Scientist: How does a small helical protein grip a surface where aromatic and aliphatic side chains lie among charged ones? It has to cover the greasy parts without burying a charge that has no partner. The target is eukaryotic translation initiation factor 4E from Entamoeba, and the design is a 66-residue minibinder.

Target sequence: MEPTTPSTSLESQHLLLNKWTYWFDSNKYESQSRDNLSSLEELYTFSTVEQFWGLYDGLEKATSFPKGSDCYYMKFGVTPNTTSYEKGGKLRFGVPLAKAECIWKNLILMCIGENFENSEFLVGVELSIRSDAKFNIYFNYWDDNFRSLVSEIKEYVEISPKTSFKFFPEVGRIIEIN

Starting binder: MEGLLKLIAGPNYPENEAAIREAIDRGDRERMLAVVREAVRDYPPKTQADILDFAEFIFRKAMARR

The predicted pose of the binder on its target:
Amino acid sequence: MEPTTPSTSLESQHLLLNKWTYWFDSNKYESQSRDNLSSLEELYTFSTVEQFWGLYDGLEKATSFPKGSDCYYMKFGVTPNTTSYEKGGKLRFGVPLAKAECIWKNLILMCIGENFENSEFLVGVELSIRSDAKFNIYFNYWDDNFRSLVSEIKEYVEISPKTSFKFFPEVGRIIEIN
Amino acid sequence: MEGLLKLIAGPNYPENEAAIREAIDRGDRERMLAVVREAVRDYPPKTQADILDFAEFIFRKAMARR
Repeated sequence: MEPTTPSTSLESQHLLLNKWTYWFDSNKYESQSRDNLSSLEELYTFSTVEQFWGLYDGLEKATSFPKGSDCYYMKFGVTPNTTSYEKGGKLRFGVPLAKAECIWKNLILMCIGENFENSEFLVGVELSIRSDAKFNIYFNYWDDNFRSLVSEIKEYVEISPKTSFKFFPEVGRIIEIN
Repeated sequence: MEGLLKLIAGPNYPENEAAIREAIDRGDRERMLAVVREAVRDYPPKTQADILDFAEFIFRKAMARR
């Protein structure tokens, strides 16, 4: 075994601000278990820009997955659909499938780049392939002042300013944000 | 912006990030894309294309704020 030495010829990896995990759920067992996450797969945990691009390059286009599939990028330690935050929730919007790939890419990059107001409260993003593309953005904390974040998201991911968002708090009533 | 620039700066991150930021500050789209293209030239072609798309996105957003 060769001793470890620094080398300028080795590719140095650049840390992201946080560690993330990519999850995939085919929902192929949906009718077999109501409370079971048996089809949910924890696929890859990454903490560097290089690891992210390596993962991203190896994945097929999200819109090529079967209808019913869910894709997630979650902060490390946060499990989709089972981790809950009393003061948090999820923000949801939908777009036509034809636009989903571009919007998904932009949302992922905004998410892991963490370059938006109140980014510390975001814990994950999800794309769900249905008759349209559904996006969920997961928060461990939500405040009414975050309504302006919806406008920032619309601008960054390049969707219509008229796109309707809904916030699903863990506790309380669904809030429509236009 | 720092988190976003890391994603497009390639393996020579500190120097490339500074050059990208300078080009964005000057509104020089062609210079910014040239720096990014060189910075990521050793990545797989699909990854290079995705990074260049995102670099253009970042430039557009920076210009919209001016």

Colleague: The structures and outcomes here are all computed rather than measured, with each change judged by how a structure prediction model scores the interface. The binder mainly uses helices 1 and 4. Its Leu7, Ile51 and Phe54 meet a nonpolar patch that includes the target's Val49, Trp53 and Leu109. Farther along helix 4, its Asp53 pairs with target Lys105, and its Arg60 and Lys61 with target Glu158. Each round is built on the running best and compared with it.

Scientist: What does p.Tyr13Trp do, in the binder's helix 2?

Colleague: The score is essentially unchanged, so the starting design stays the running best. Tyr13 lies against target His14 and makes a backbone hydrogen bond to it. Tryptophan keeps the packing but loses the bond, and a few contacts shift elsewhere. Either ring seems able to cover the histidine.

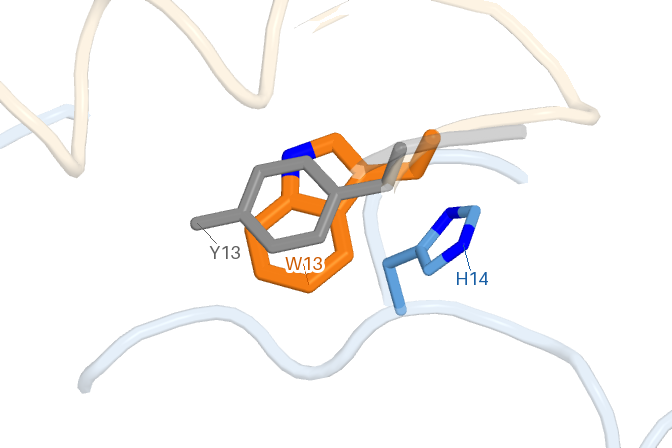
Binder change p.Tyr13Trp beside target His14, with the old side chain gray, the new one orange and target residues blue. Each close-up shows one of several predicted models, with close polar atoms joined by dashes; the discussion ignores those that don't recur across predictions.

Scientist: And p.Leu7His together with p.Asp50Asn?

Colleague: The modelled interface deteriorates. Binder Leu7 normally rests on target Val49 and Ile112, while binder Asp50 lies against target Trp53, Tyr56 and Lys105. The variant has no reliable placement, so its contacts are unknown. A polar histidine may suit the greasy patch poorly, but I can't separate the two changes.

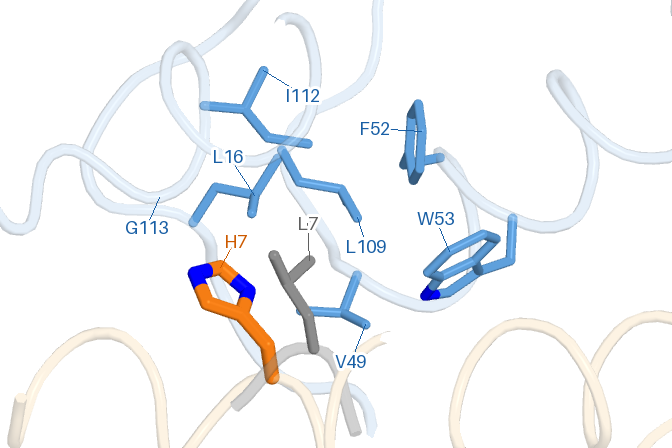
Binder change p.Leu7His near target Val49, Trp53 and Ile112.

Scientist: What about p.Asp50Ser alone?

Colleague: Predicted affinity is about level, and the change isn't kept. Serine still touches target Trp53, gives up target Tyr56 and Lys105, and hydrogen bonds to target Asp57. The binder apparently doesn't need a negative charge here, and the new bond may offset the lost packing.

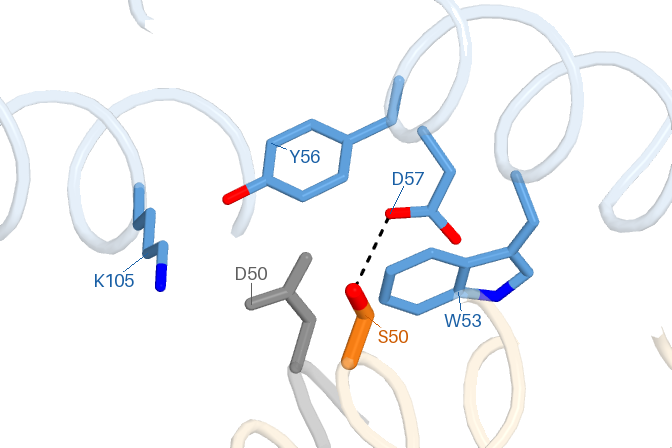
Binder change p.Asp50Ser among target Trp53, Tyr56, Asp57 and Lys105.

Scientist: How does p.Tyr13Phe with p.Asp50Glu compare?

Colleague: It is inferior by the score, and the model can't settle on a binding arrangement. Phenylalanine removes a hydroxyl from the ring beside target His14, while glutamate lengthens the acid beside target Trp53 and Lys105. The longer side chain might be harder to accommodate, though either change could be responsible.

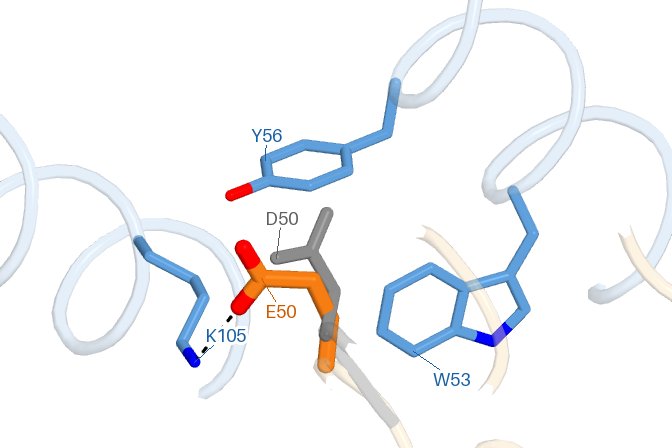
Binder change p.Asp50Glu near target Trp53, Tyr56 and Lys105.

Scientist: Next is p.Ile51Leu, in helix 4.

Colleague: The calculation strongly disfavors it. Binder Ile51 sits against target Trp53, and with leucine the docking becomes uncertain. The two residues are equal in size and similarly nonpolar but branch at different carbons, so I infer that the fit depends on shape.

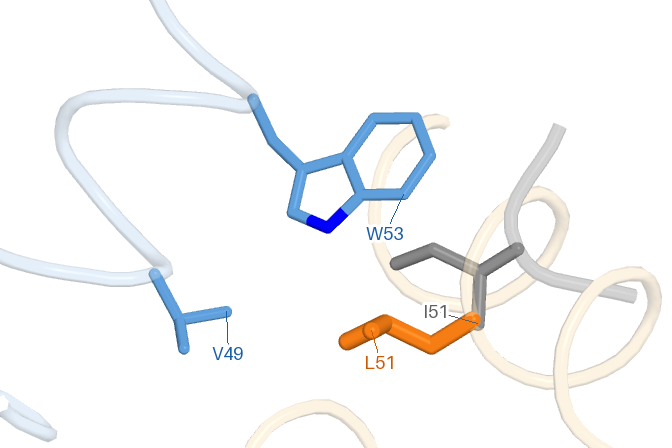
Binder change p.Ile51Leu beside target Val49 and Trp53.

Scientist: What happens with p.Glu2Ser and p.Leu7Arg, both in helix 1?

Colleague: Predicted affinity is much lower, and no dependable complex emerges. Binder Glu2 only grazes target Asn115, whereas Leu7 is seated on target Val49 and Ile112. Putting a charge against those nonpolar residues is the likelier problem, although this pair doesn't isolate it.

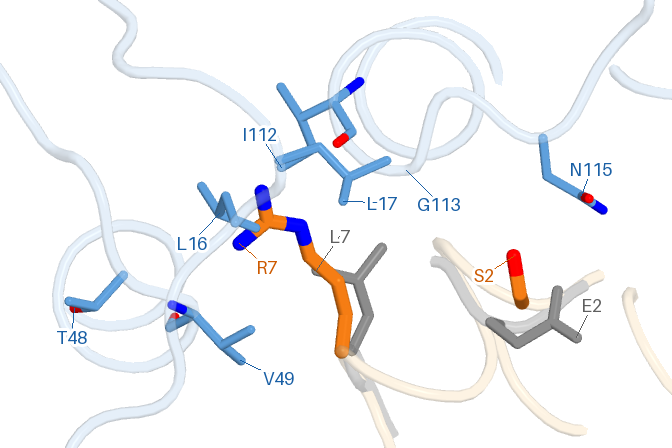
Binder changes p.Leu7Arg and p.Glu2Ser laid onto the earlier design's pose, near target Val49, Ile112 and Asn115.

Scientist: And p.Lys46Glu with p.Ile51Val?

Colleague: That pair is disfavored, with the binder's position left in doubt. Binder Lys46 lies at the edge of the interface near target Asp57, which could repel a glutamate. Valine keeps isoleucine's branching but has one carbon fewer to offer target Trp53. Either could contribute.

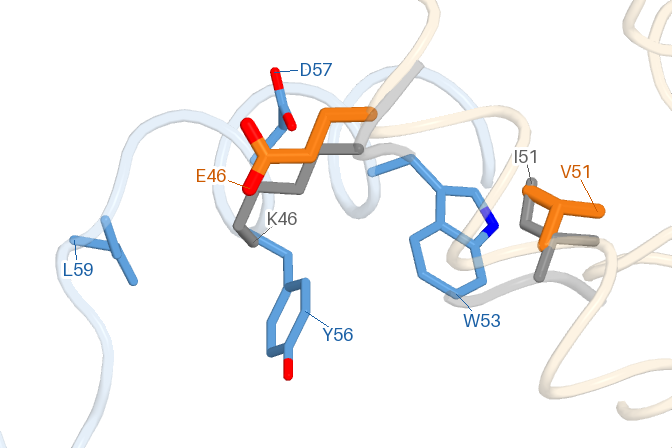
Binder changes p.Lys46Glu and p.Ile51Val near target Trp53, Tyr56 and Asp57.

Scientist: Suppose p.Tyr13Trp is combined with p.Phe54Tyr.

Colleague: The modelled interface improves, and this becomes the running best with both changes carried forward. Binder Trp13 again covers target His14, and binder Tyr54 rests on target Leu109 as the phenylalanine did. Binder Asp50 also gains a backbone hydrogen bond to target Lys105. Since Trp13 alone made no difference, the gain probably comes from Tyr54 or from the combination. A hydroxyl could suit the polar rim by target Lys105 and Asn106, but no hydrogen bond from it appears, so the contacts don't fully explain the result.

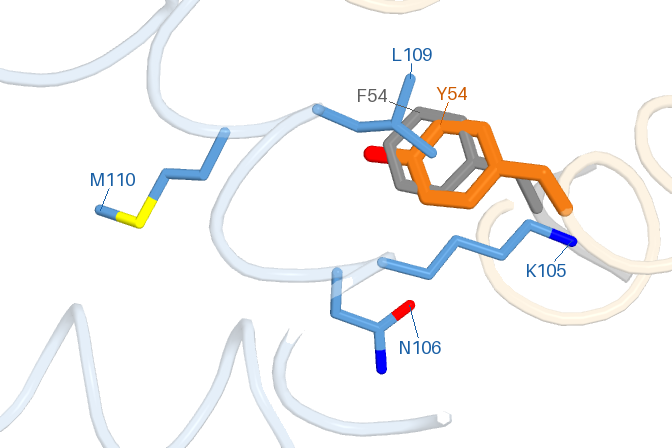
Binder change p.Phe54Tyr among target Lys105, Asn106 and Leu109.

Scientist: From there, what do p.Gly3Asn and p.Phe57Tyr do?

Colleague: They lower predicted affinity. Binder Asn3, like the glycine, only brushes the target around Gly113 and Asn115. Binder Phe57 lies against target Asn106, Tyr156 and Glu158. Tyrosine keeps the latter two and hydrogen bonds to the backbone of Tyr156, but binder Lys61 loses its salt bridge to target Glu158. That may be a poor trade, though Asn3 could share the blame.

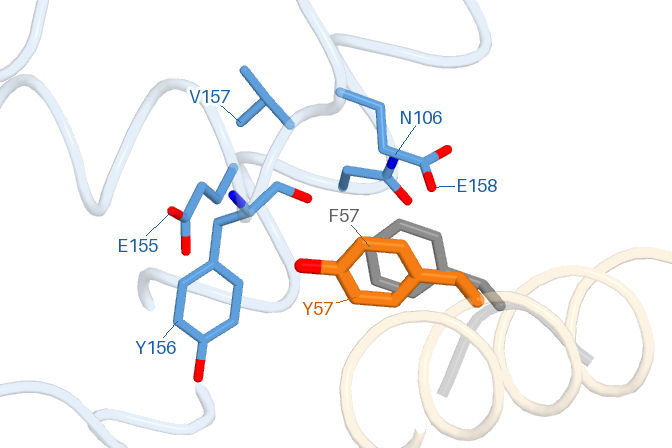
Binder change p.Phe57Tyr near target Asn106, Tyr156 and Glu158.

Scientist: What about p.Phe57His with p.Lys61Arg?

Colleague: By the score, it is inferior to the running best. Binder His57 keeps the phenylalanine's packing partners and adds hydrogen bonds to target Glu158 and the Tyr156 backbone. Binder Arg61 abandons the lysine's links to target Glu155 and Glu158, pairing with target Glu152 and leaning on Tyr156 instead. New hydrogen bonds need not pay, perhaps because polar groups must shed water to form them. Neither change is isolated here.

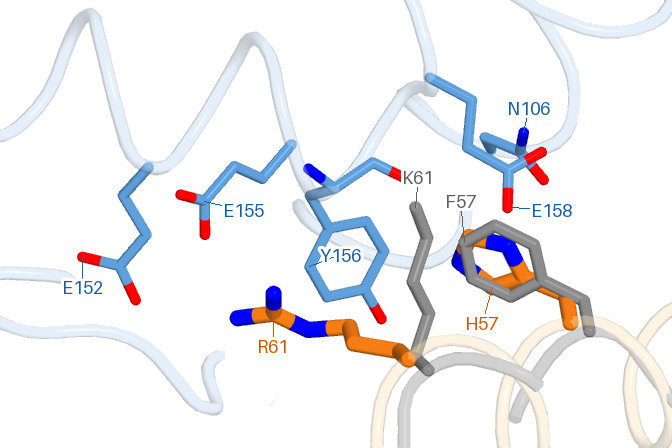
Binder changes p.Phe57His and p.Lys61Arg near target Glu152, Glu155, Tyr156 and Glu158.

Scientist: How does p.Trp13Gln fare?

Colleague: The modelled interface deteriorates. Binder Trp13 covers target His14, while glutamine finds no lasting partner. Hydrogen bonds gained elsewhere, to target Glu50 and Asp57, don't make up for it. Tyrosine and tryptophan performed alike here, which suggests that a broad aromatic face is what counts.

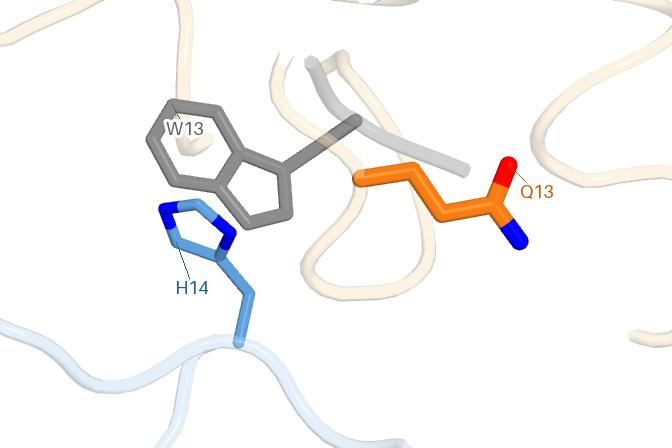
Binder change p.Trp13Gln beside target His14.

Scientist: Now p.Leu4Met with p.Asn12Asp.

Colleague: Predicted affinity falls sharply. In the running best, binder Leu4 touches target Asn115 and Tyr156, and methionine keeps only Tyr156. Binder position 12, in a loop, has no persistent target contact as either residue. Looser packing or a new charge affecting the loop might matter, but the contacts hardly explain so large a drop.

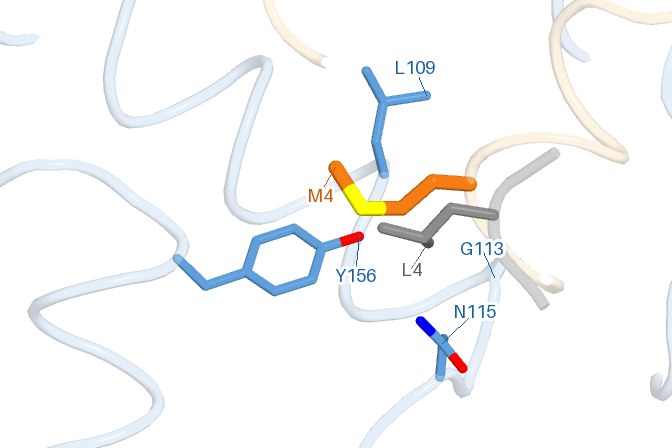
Binder change p.Leu4Met near target Gly113, Asn115 and Tyr156.

Scientist: And p.Leu7Ser by itself?

Colleague: It is heavily disfavored. Binder Leu7 now spans target Val49 and Leu109, with a backbone hydrogen bond to target Trp53, and the serine variant can't be placed with confidence. A small polar residue would leave that greasy surface unfilled. This single change points to a need for nonpolar bulk, consistent with the histidine and arginine rounds.

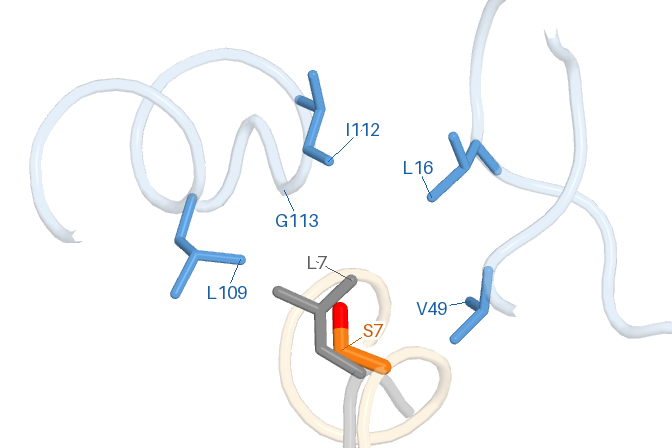
Binder change p.Leu7Ser among target Val49, Leu109 and Ile112.

Scientist: What does p.Phe57Lys give?

Colleague: A far inferior design by the score, with no trustworthy docking. Lysine could in principle pair with target Glu158, but it can't supply the flat ring that binder Phe57 lays against target Asn106, Tyr156 and Glu158. With binder Arg60 and Lys61 already nearby, packing seems more valuable than another positive charge.

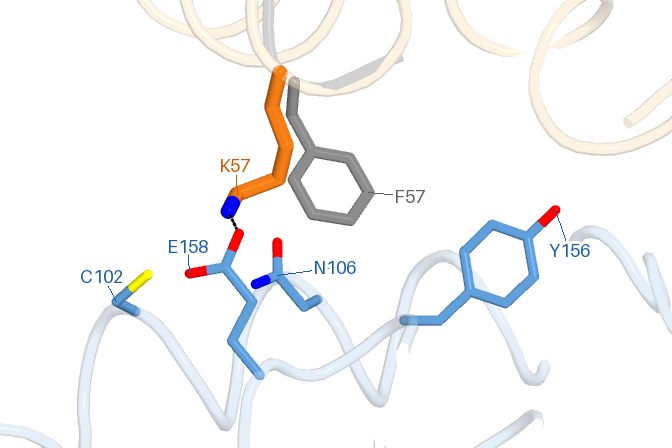
Binder change p.Phe57Lys near target Asn106, Tyr156 and Glu158.

Scientist: What about p.Pro11Val, in the loop after helix 1?

Colleague: The modelled interface deteriorates markedly. Binder Pro11 makes a backbone hydrogen bond to target His14, whereas valine only skims target His14 and Glu50. Proline restricts the backbone, so it probably holds the loop in a shape that meets the histidine.

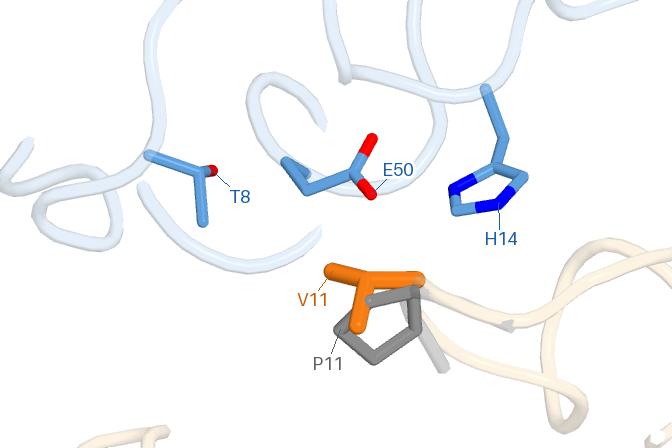
Binder change p.Pro11Val near target His14 and Glu50.

Scientist: And p.Lys6Trp, in helix 1?

Colleague: The calculation favors it, and it joins Trp13 and Tyr54 in a new running best. In the previous design, binder Lys6 packs only against target Val49. Tryptophan keeps that contact and reaches target His14, Leu16 and Gly113, plausibly burying a largely nonpolar surface that lysine left exposed. Elsewhere, binder Leu4 gains contact with target Gly113, and binder Lys61 swaps its hydrogen bond to the backbone of target Glu155 for a salt bridge with that residue.

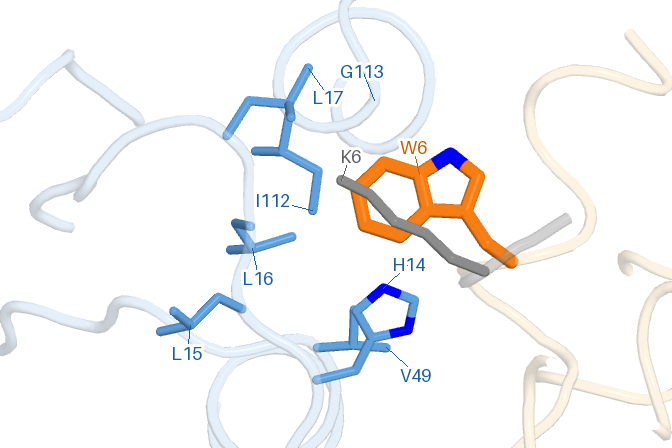
Binder change p.Lys6Trp among target His14, Leu16, Val49 and Gly113.

Scientist: On that design, what do p.Gly3Asp and p.Trp13Gln do?

Colleague: Predicted affinity is far lower. Binder Asp3 gains a backbone hydrogen bond to target Asn115, but Gln13 loses the packing and hydrogen bond that Trp13 now makes with target His14. The salt bridges from binder Asp53 to target Lys105 and from binder Lys61 to target Glu155 also disappear. Gln13 was disfavored alone, so it probably contributes, while Asp3's share is unknown.

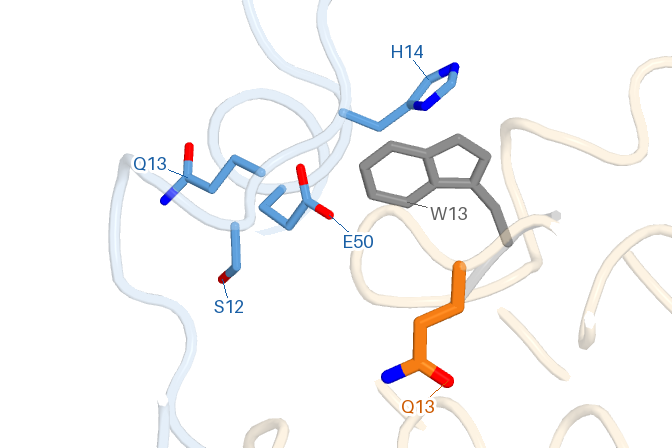
Binder change p.Trp13Gln near target His14 and Glu50.

Scientist: Which design comes out best overall?

Colleague: The one carrying p.Lys6Trp, p.Tyr13Trp and p.Phe54Tyr. It is far superior to the start by the score, and its interface is predicted with confidence.

Final binder: MEGLLWLIAGPNWPENEAAIREAIDRGDRERMLAVVREAVRDYPPKTQADILDYAEFIFRKAMARR

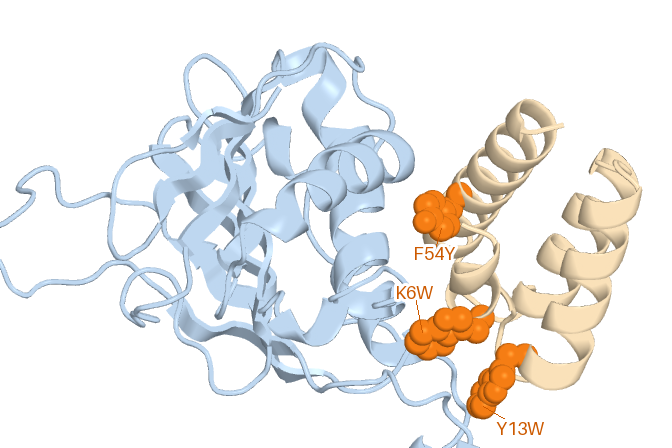
The whole final complex, with the target pale blue, the binder pale orange and the side chains that differ from the start as orange spheres.

Scientist: So what does this target want from a binder?

Colleague: The predictions favor a closely fitted nonpolar center, with binder Leu7 on target Leu109 and binder Ile51 on target Trp53. Around it they favor aromatic rings. Binder Trp6 covers target His14, Leu16, Val49 and Gly113, while tryptophan or tyrosine at binder position 13 lies on His14, next to a loop that keeps Pro11. In helix 4, binder Tyr54 meets target Lys105, Asn106 and Leu109, and binder Phe57 meets target Asn106, Tyr156 and Glu158.

Charges sit at the rim in the final model, where binder Lys46, Asp53, Arg60 and Lys61 pair with target Asp57, Lys105, Glu158 and Glu155 respectively, though none of these bridges is tested alone. Binder position 50 tolerates serine as well as aspartate.

The predictions argue against polar or charged residues at binder position 7, leucine at 51 and valine at 11, and against giving up the ring at 13 for glutamine or at 57 for lysine. On this surface they tend to favor well-fitted packing over extra hydrogen bonds.